Q: A lysine on a helix of this Nostocales metalloprotease faces the heavy-chain loops of an antibody Fv. What surrounds it?

Target: MQVSLERSGGFAGVVTTKTVDTATLGTDEAQQLRQLVKTADFSHLPEAIASPSNGSDRFQYKLTVVEHGQQHTVTVSETAVPNSLQPLIKWLSQKDGGSP

Starting Fv: VH: QVQLVQSGAEVKKPGASVKVSCKGSGYTFTNSYIHWVRQAPGQRLEWIGEIYPPIGLTKYNQKFKGRVTLTVDISASTAYMELSSLRSEDTAVYYCARERLGIIYYFDIWGQGTLVTVSS VL: DVVMTQSPLSLPVTPGEPASISCRSSQSLSEQFFIFYTNWYLQKPGQSPQLLIYGVSRRNSGVPDRFSGSGSGTDFTLKISRVEAEDVGVYYCMQSNIDPPTFGQGTKVEIK

Folding the sequences together gives this model.
Amino acid sequence: MQVSLERSGGFAGVVTTKTVDTATLGTDEAQQLRQLVKTADFSHLPEAIASPSNGSDRFQYKLTVVEHGQQHTVTVSETAVPNSLQPLIKWLSQKDGGSP
Amino acid sequence: QVQLVQSGAEVKKPGASVKVSCKGSGYTFTNSYIHWVRQAPGQRLEWIGEIYPPIGLTKYNQKFKGRVTLTVDISASTAYMELSSLRSEDTAVYYCARERLGIIYYFDIWGQGTLVTVSS
Amino acid sequence: DVVMTQSPLSLPVTPGEPASISCRSSQSLSEQFFIFYTNWYLQKPGQSPQLLIYGVSRRNSGVPDRFSGSGSGTDFTLKISRVEAEDVGVYYCMQSNIDPPTFGQGTKVEIK
């Protein structure tokens, strides 16, 4: 299973992408990622989730899960992230502690 | 309305353990992280660790790894921090704090604090 | 660990005047995914910390607009446009970009 997080938008317009493959993880980390993806429940999420509030300088996140030839993608405004997605985004953001 | 209520002050001897409770109310306990932070007299706030209640996912400050255990009881909406092998330098006020589901660490609701005193 | 250094450590202020608190990190907090890598907390006497600013510049709900945050890289600032008597206490910056999250020493703001 491969999971990608892309952040775009903000003042600078910089696009940042991180991709994690369960095949490269230790057993515990791979299990955590599978649990977080299951909790996210991508099959019941719309492809795009926008904030109702004004946030032109806000970031946008694009999550992509690829498993067994199936791909699920959800794009969400940072202020409209569903509760089911937030732990997955947080985990992906902190996987390597943000070290250079 | 939303609040975190911690257990009362503790006095312990060096080498003992302490378990502090943190009960959440007024919100859905499984929709947030619980963090633990301490403040020794005259010292900085120091992050201890976090727990995500639905799956018991923990992350610890390496300084405390091996001495701290974070757990939850979802049915009681209560988080616990256990710190073992206590030393005098562990004397501090221990806080639990809620992070609303989000992207980074920011603690919008804090418990009242629990004073743990370690003295011979 | 990232060391957060606040300046000044003590800040006597006159009500109605502006105040500024600096926070500098020992490493660049150049961001890949985090938009919230500096937070500011106020701890009033005898109270728990309370969140003022998250994500460098975003005010928490109920925080007056006289509080503002800014910065990038290693340099971050909390500003109070007009200090009020209720603003006394110890202000802490916190970074959450690099594990573990770390706090500054605190800045004691008091009315002179």

A: That lysine, target K90, forms salt bridges with heavy-chain E50 and E99, while heavy-chain Y33 and Y105 pack against it. All structures and binding outcomes here are predicted rather than measured. Numbering runs sequentially along each chain. Each variant is built from and compared with the reference, the best design so far.

Q: What happens with heavy-chain I55R and light-chain F34Q?

A: Predicted affinity is far lower. The isoleucine lies against target L36 and the phenylalanine against target S93. Making both polar may spoil that packing, but the variant has no reliable pose to confirm it.

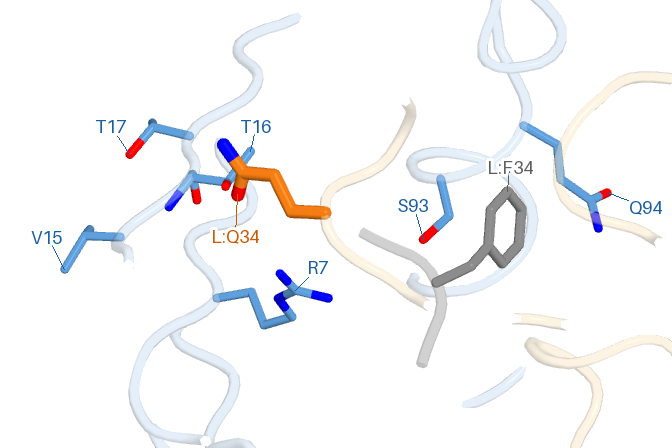
Light-chain F34Q, overlaid on the reference pose near target R7 and S93, with the old side chain gray, the new orange and target residues blue. Throughout, dashed lines are the polar contacts of just the one model drawn; the text follows the consensus of the predictions, so the two can differ.

Q: And light-chain E31Y with F34V?

A: Predicted affinity is about the same, so the reference stays. A salt bridge to target R7 and packing on S93 give way to glancing contacts with R7, suggesting neither is essential here.

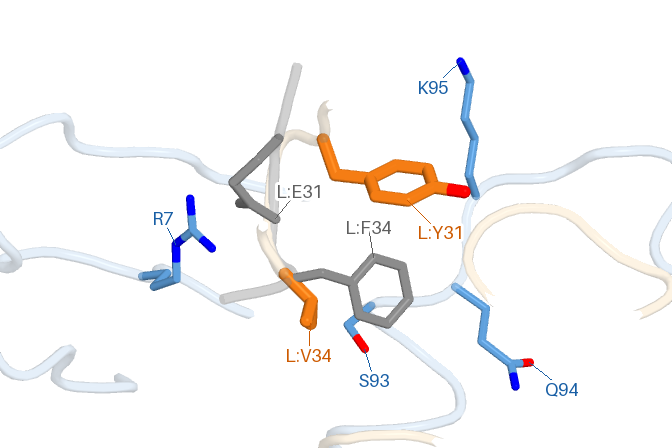
Light-chain E31Y and F34V near target R7 and S93.

Q: How about heavy-chain E50M and Y52F?

A: That is a predicted loss. Phenylalanine keeps the ring contact with target P87, but neutral methionine gives up the K90 salt bridge, the likelier cause.

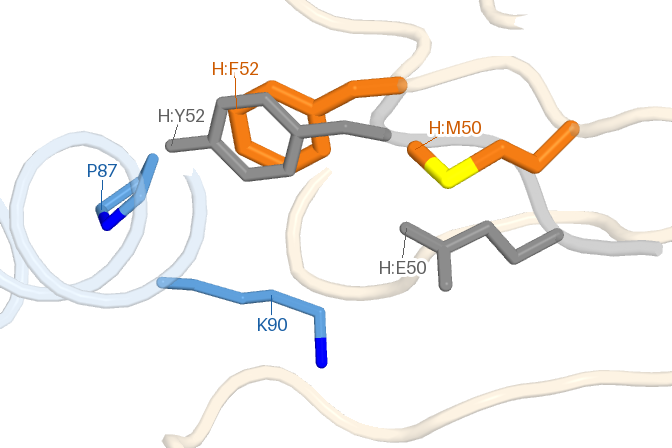
Heavy-chain E50M and Y52F with target P87 and K90.

Q: What do heavy-chain L101D and I103L do?

A: They make a poorer predicted binder. The new leucine keeps target Y61, E78 and I89 and adds V81, but aspartate loses the packing on target N83, Q86 and P87. That loss probably outweighs the additions.

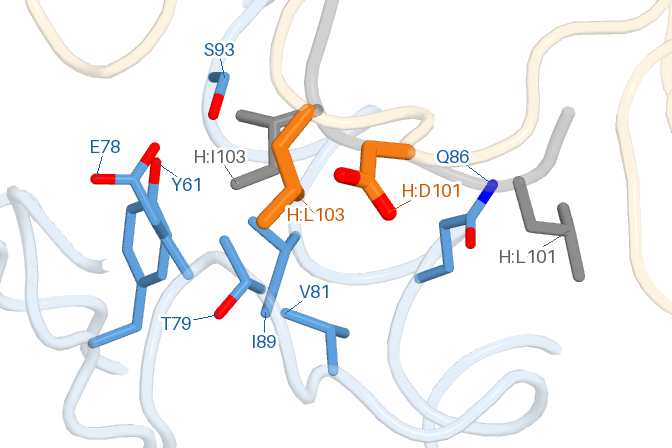
Heavy-chain L101D and I103L near target Y61, E78 and Q86.

Q: And heavy-chain L101G with light-chain Q32I?

A: Predicted affinity is lower. Glycine makes a backbone hydrogen bond to target Q86 but has no side chain to replace leucine's packing, which may explain it. The light-chain mutation loses only a faint touch on target T16.

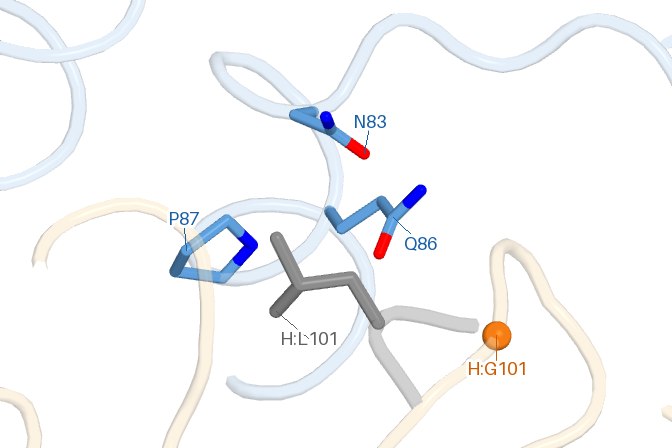
Heavy-chain L101G beside target N83, Q86 and P87.

Q: What about heavy-chain Y33Q and light-chain D99N?

A: The pair is a predicted loss. Glutamine hydrogen-bonds to target K90 where tyrosine packed, and asparagine turns marginal contacts into hydrogen bonds with target K95, D96 and G97. These polar bonds perhaps cannot replace a ring against lysine's hydrocarbon stem.

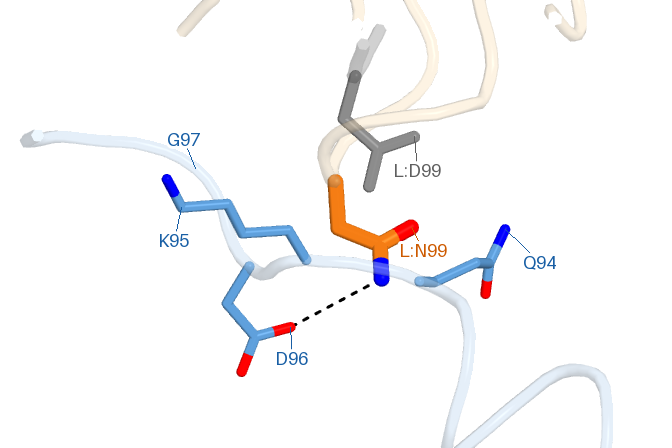
Light-chain D99N alongside target Q94 through G97.

Q: How do heavy-chain E99Y and light-chain I35H fare?

A: This variant is a poorer predicted binder. Tyrosine packs against target K90 without the salt bridge, and positive heavy-chain K59 now sits near that lysine, plausibly worsening the charge balance. Histidine trades packing on target F59 for a hydrogen bond to Y61.

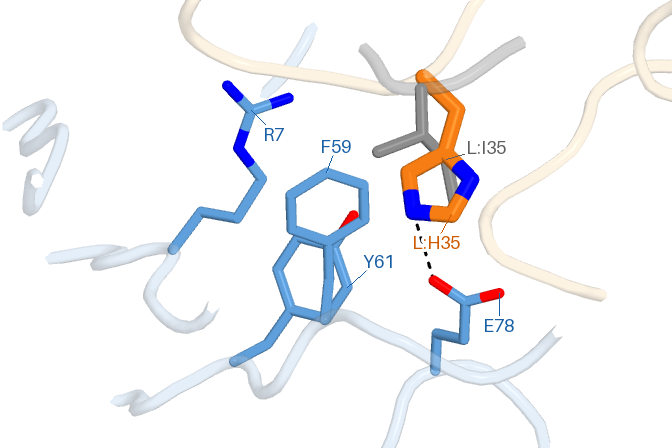
Light-chain I35H near target F59 and Y61.

Q: And heavy-chain L101N with light-chain F34G?

A: Predicted affinity drops. Packing on target N83, Q86, P87 and S93 dwindles to brushes with E78 and R7. The pose shifts and heavy-chain L57 leaves target Q32, so the larger side chains may help seat the Fv.

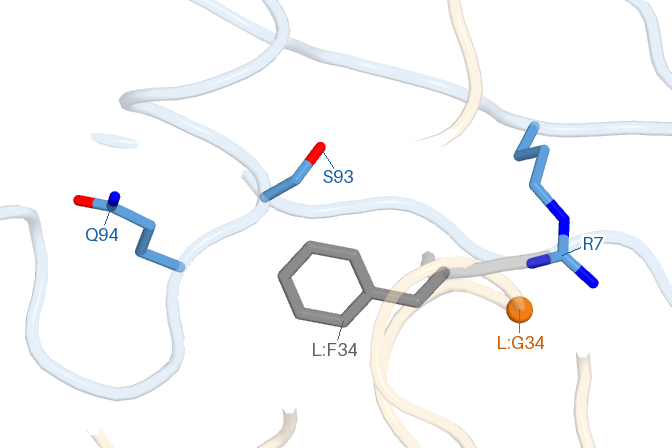
Light-chain F34G with target R7, S93 and Q94.

Q: What comes of heavy-chain L57A and light-chain R58G?

A: A large predicted loss. In the reference, the leucine rests on target Q32, and the arginine pairs with target E78 despite nearby target R58. Both supports presumably go, though no dependable pose shows which matters more.

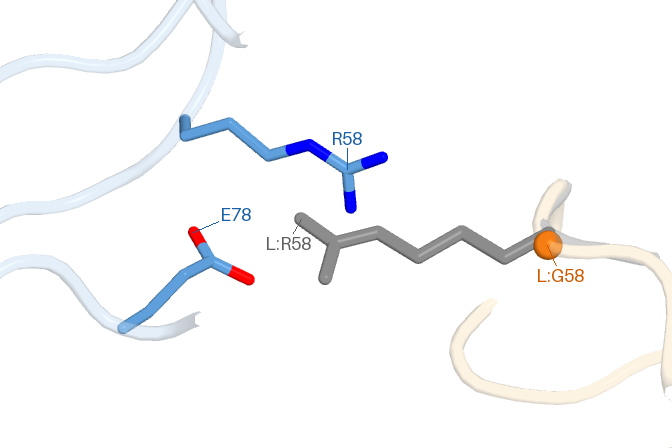
Light-chain R58G, overlaid on the reference pose, near target R58 and E78.

Q: What about heavy-chain Y33M and I103Y?

A: Predicted affinity is lower. Methionine only grazes target P87 and K90, while tyrosine exchanges packing on target Y61, E78 and I89 for a backbone hydrogen bond to Q86. The pose moves, perhaps because the ring fits poorly where isoleucine sat.

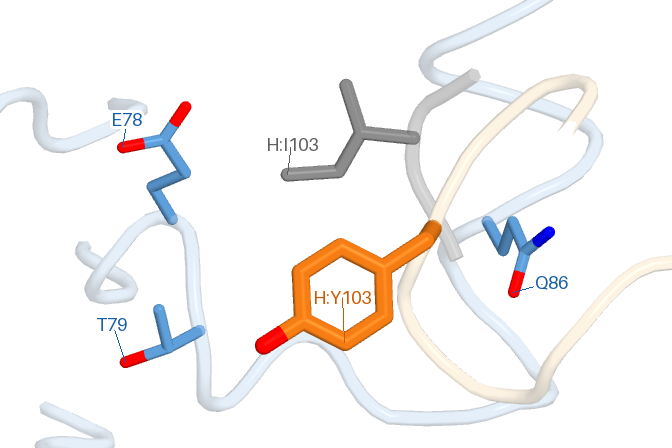
Heavy-chain I103Y near target E78 and Q86, with the reference overlaid on the new pose.

Q: And light-chain I35R with R58Y?

A: Together they give a predicted loss. Arginine finds no stable partner where isoleucine met target F59. Tyrosine packs and hydrogen-bonds with target R58, but the E78 salt bridge is gone. Relieving the repulsion apparently doesn't cover those costs.

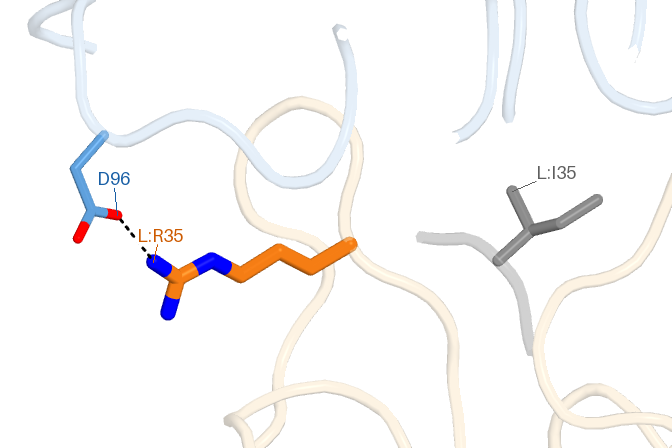
Light-chain I35R and target D96, with the reference overlaid on the new pose.

Q: How do heavy-chain Y105E and light-chain Q32W compare?

A: Predicted affinity is essentially unchanged, and neither is kept. Glutamate replaces packing on target K90 with a salt bridge, and tryptophan extends a faint touch on target T16 into packing on T16, T17 and K95. Heavy-chain K59 loses its hydrogen bond to target Q94, possibly offsetting this.

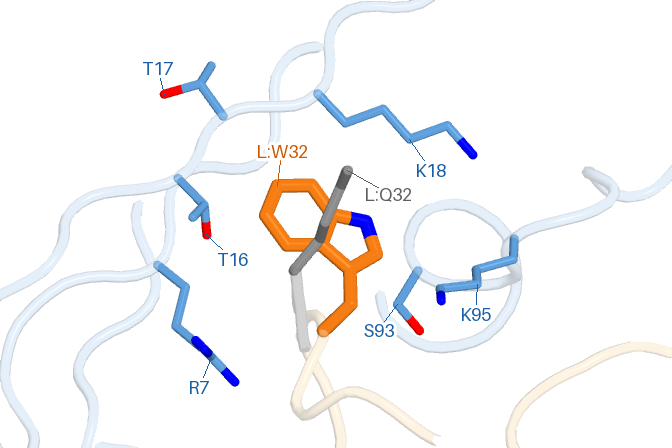
Light-chain Q32W beside target T16, T17 and K95.

Q: What about heavy-chain E99G and light-chain I98V?

A: That variant is a far poorer predicted binder, with no trustworthy pose. The isoleucine only skims target G97, so removing the glutamate that pairs with target K90 seems the greater harm. Glycine may also loosen the loop.

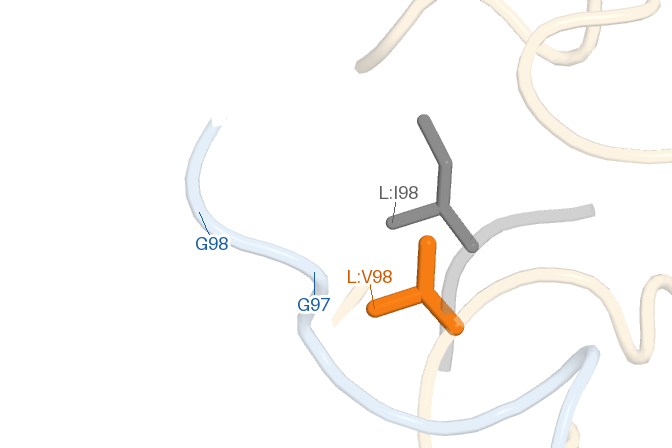
Light-chain I98V near target G97 and G98.

Q: And heavy-chain N31D with Y105W?

A: This is a predicted gain and becomes the reference. Tryptophan keeps tyrosine's contact with target K90 and extends over S93 and Q94, while heavy-chain Y33 picks up target P87. Heavy-chain position 31 hardly meets target N83 either way, so the larger ring is the likelier contributor.

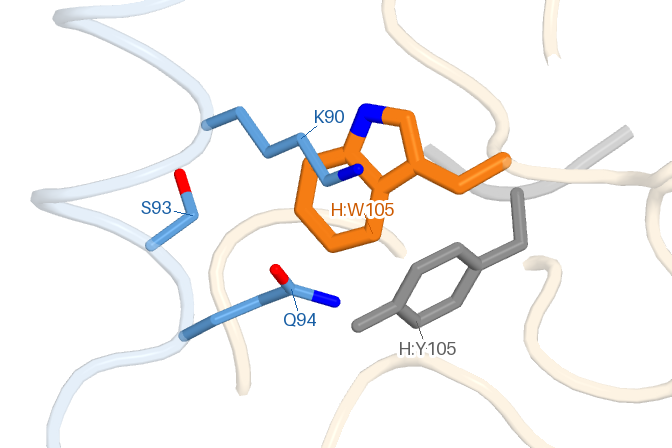
Heavy-chain Y105W with target K90, S93 and Q94.

Q: What do heavy-chain L57Y and W105Y do?

A: They lower predicted affinity. The reversion gives up its packing on target S93 and Q94, consistent with tryptophan helping. However, heavy-chain Y57 also swaps target L36 for W91 while keeping Q32, so the effects can't be separated.

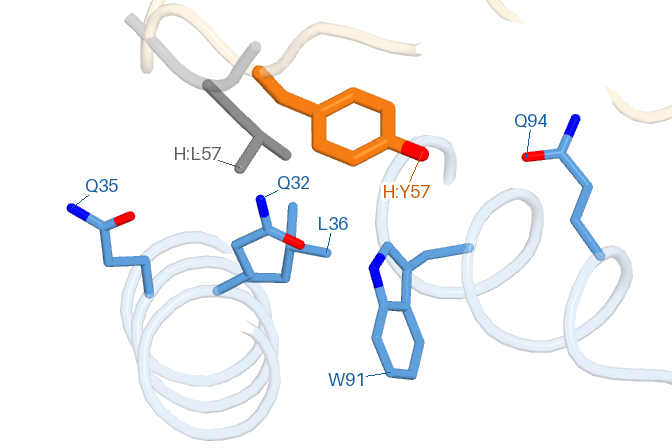
Heavy-chain L57Y among target Q32, L36 and W91.

Q: How about light-chain N97S and P101Y?

A: The result is a better predicted binder and the new reference. Neither old residue has a steady target contact. Now serine brushes target S93 and Q94, and tyrosine packs against Q94 and hydrogen-bonds to it, which probably suits that amide. Heavy-chain I55 and T58 gain backbone hydrogen bonds to target Q35 and Q32, although light-chain F33 lets go of target L5, R7 and T16.

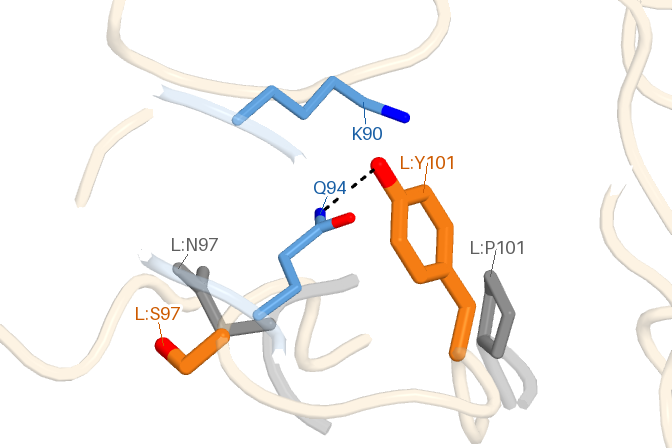
Light-chain N97S and P101Y near target K90 and Q94.

Q: And heavy-chain Y33I with light-chain I98N?

A: Predicted affinity falls. Isoleucine scarcely reaches target K90, where tyrosine covered both P87 and K90, and asparagine loses slight contacts with target Q94 and D96. Light-chain Y101 gains a hydrogen bond to target K90, but heavy-chain I55 loses its bond to target Q35 and heavy-chain L101 leaves target P87. The missing ring is the main suspect.

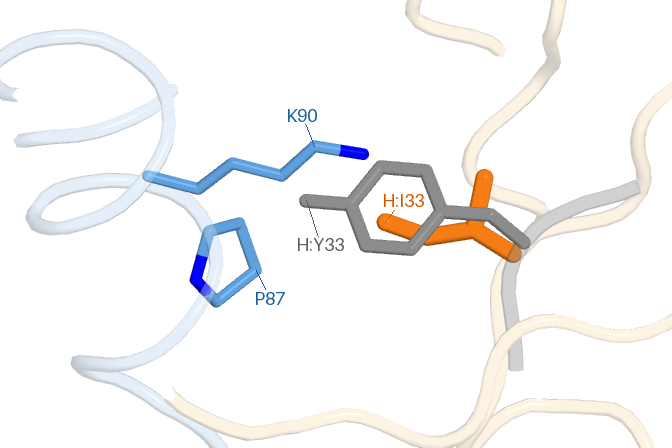
Heavy-chain Y33I beside target P87 and K90.

Q: Which design is best overall?

A: The one carrying heavy-chain N31D and Y105W with light-chain N97S and P101Y. Its predicted affinity is far higher than the starting Fv's, and its interface is confidently modelled.

Final Fv: VH: QVQLVQSGAEVKKPGASVKVSCKGSGYTFTDSYIHWVRQAPGQRLEWIGEIYPPIGLTKYNQKFKGRVTLTVDISASTAYMELSSLRSEDTAVYYCARERLGIIWYFDIWGQGTLVTVSS VL: DVVMTQSPLSLPVTPGEPASISCRSSQSLSEQFFIFYTNWYLQKPGQSPQLLIYGVSRRNSGVPDRFSGSGSGTDFTLKISRVEAEDVGVYYCMQSSIDPYTFGQGTKVEIK

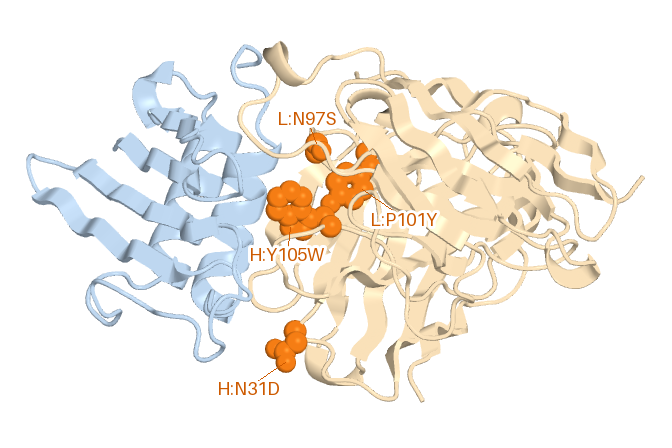
The final complex, with the target pale blue, the binder pale orange and the mutated side chains as orange spheres.

Q: So what does this target want from a binder?

A: The mutations come in pairs, so individual preferences are inferences. The predictions favor surrounding target K90 with acids at heavy-chain 50 and 99 for its charge, and with heavy-chain Y33 and W105 for its stem. Glutamate also appears tolerated at heavy-chain 105. They favor tyrosine at light-chain 101 against target Q94.

Around that core, they favor aliphatic side chains: heavy-chain L101 on target N83 and P87, heavy-chain I103 on target Y61 and E78, and heavy-chain I55 and L57 along the target helix bearing Q32, Q35 and L36. Light-chain 34 seems to suit a hydrophobic residue, its phenylalanine ending up against target L5, R7 and K18. Light-chain I35 and R58 look worth keeping, though their final contacts don't explain why.

The predictions disfavor removing the acids beside target K90, replacing the ring at heavy-chain 33, or making heavy-chain 101 small or polar, even when new hydrogen bonds appear.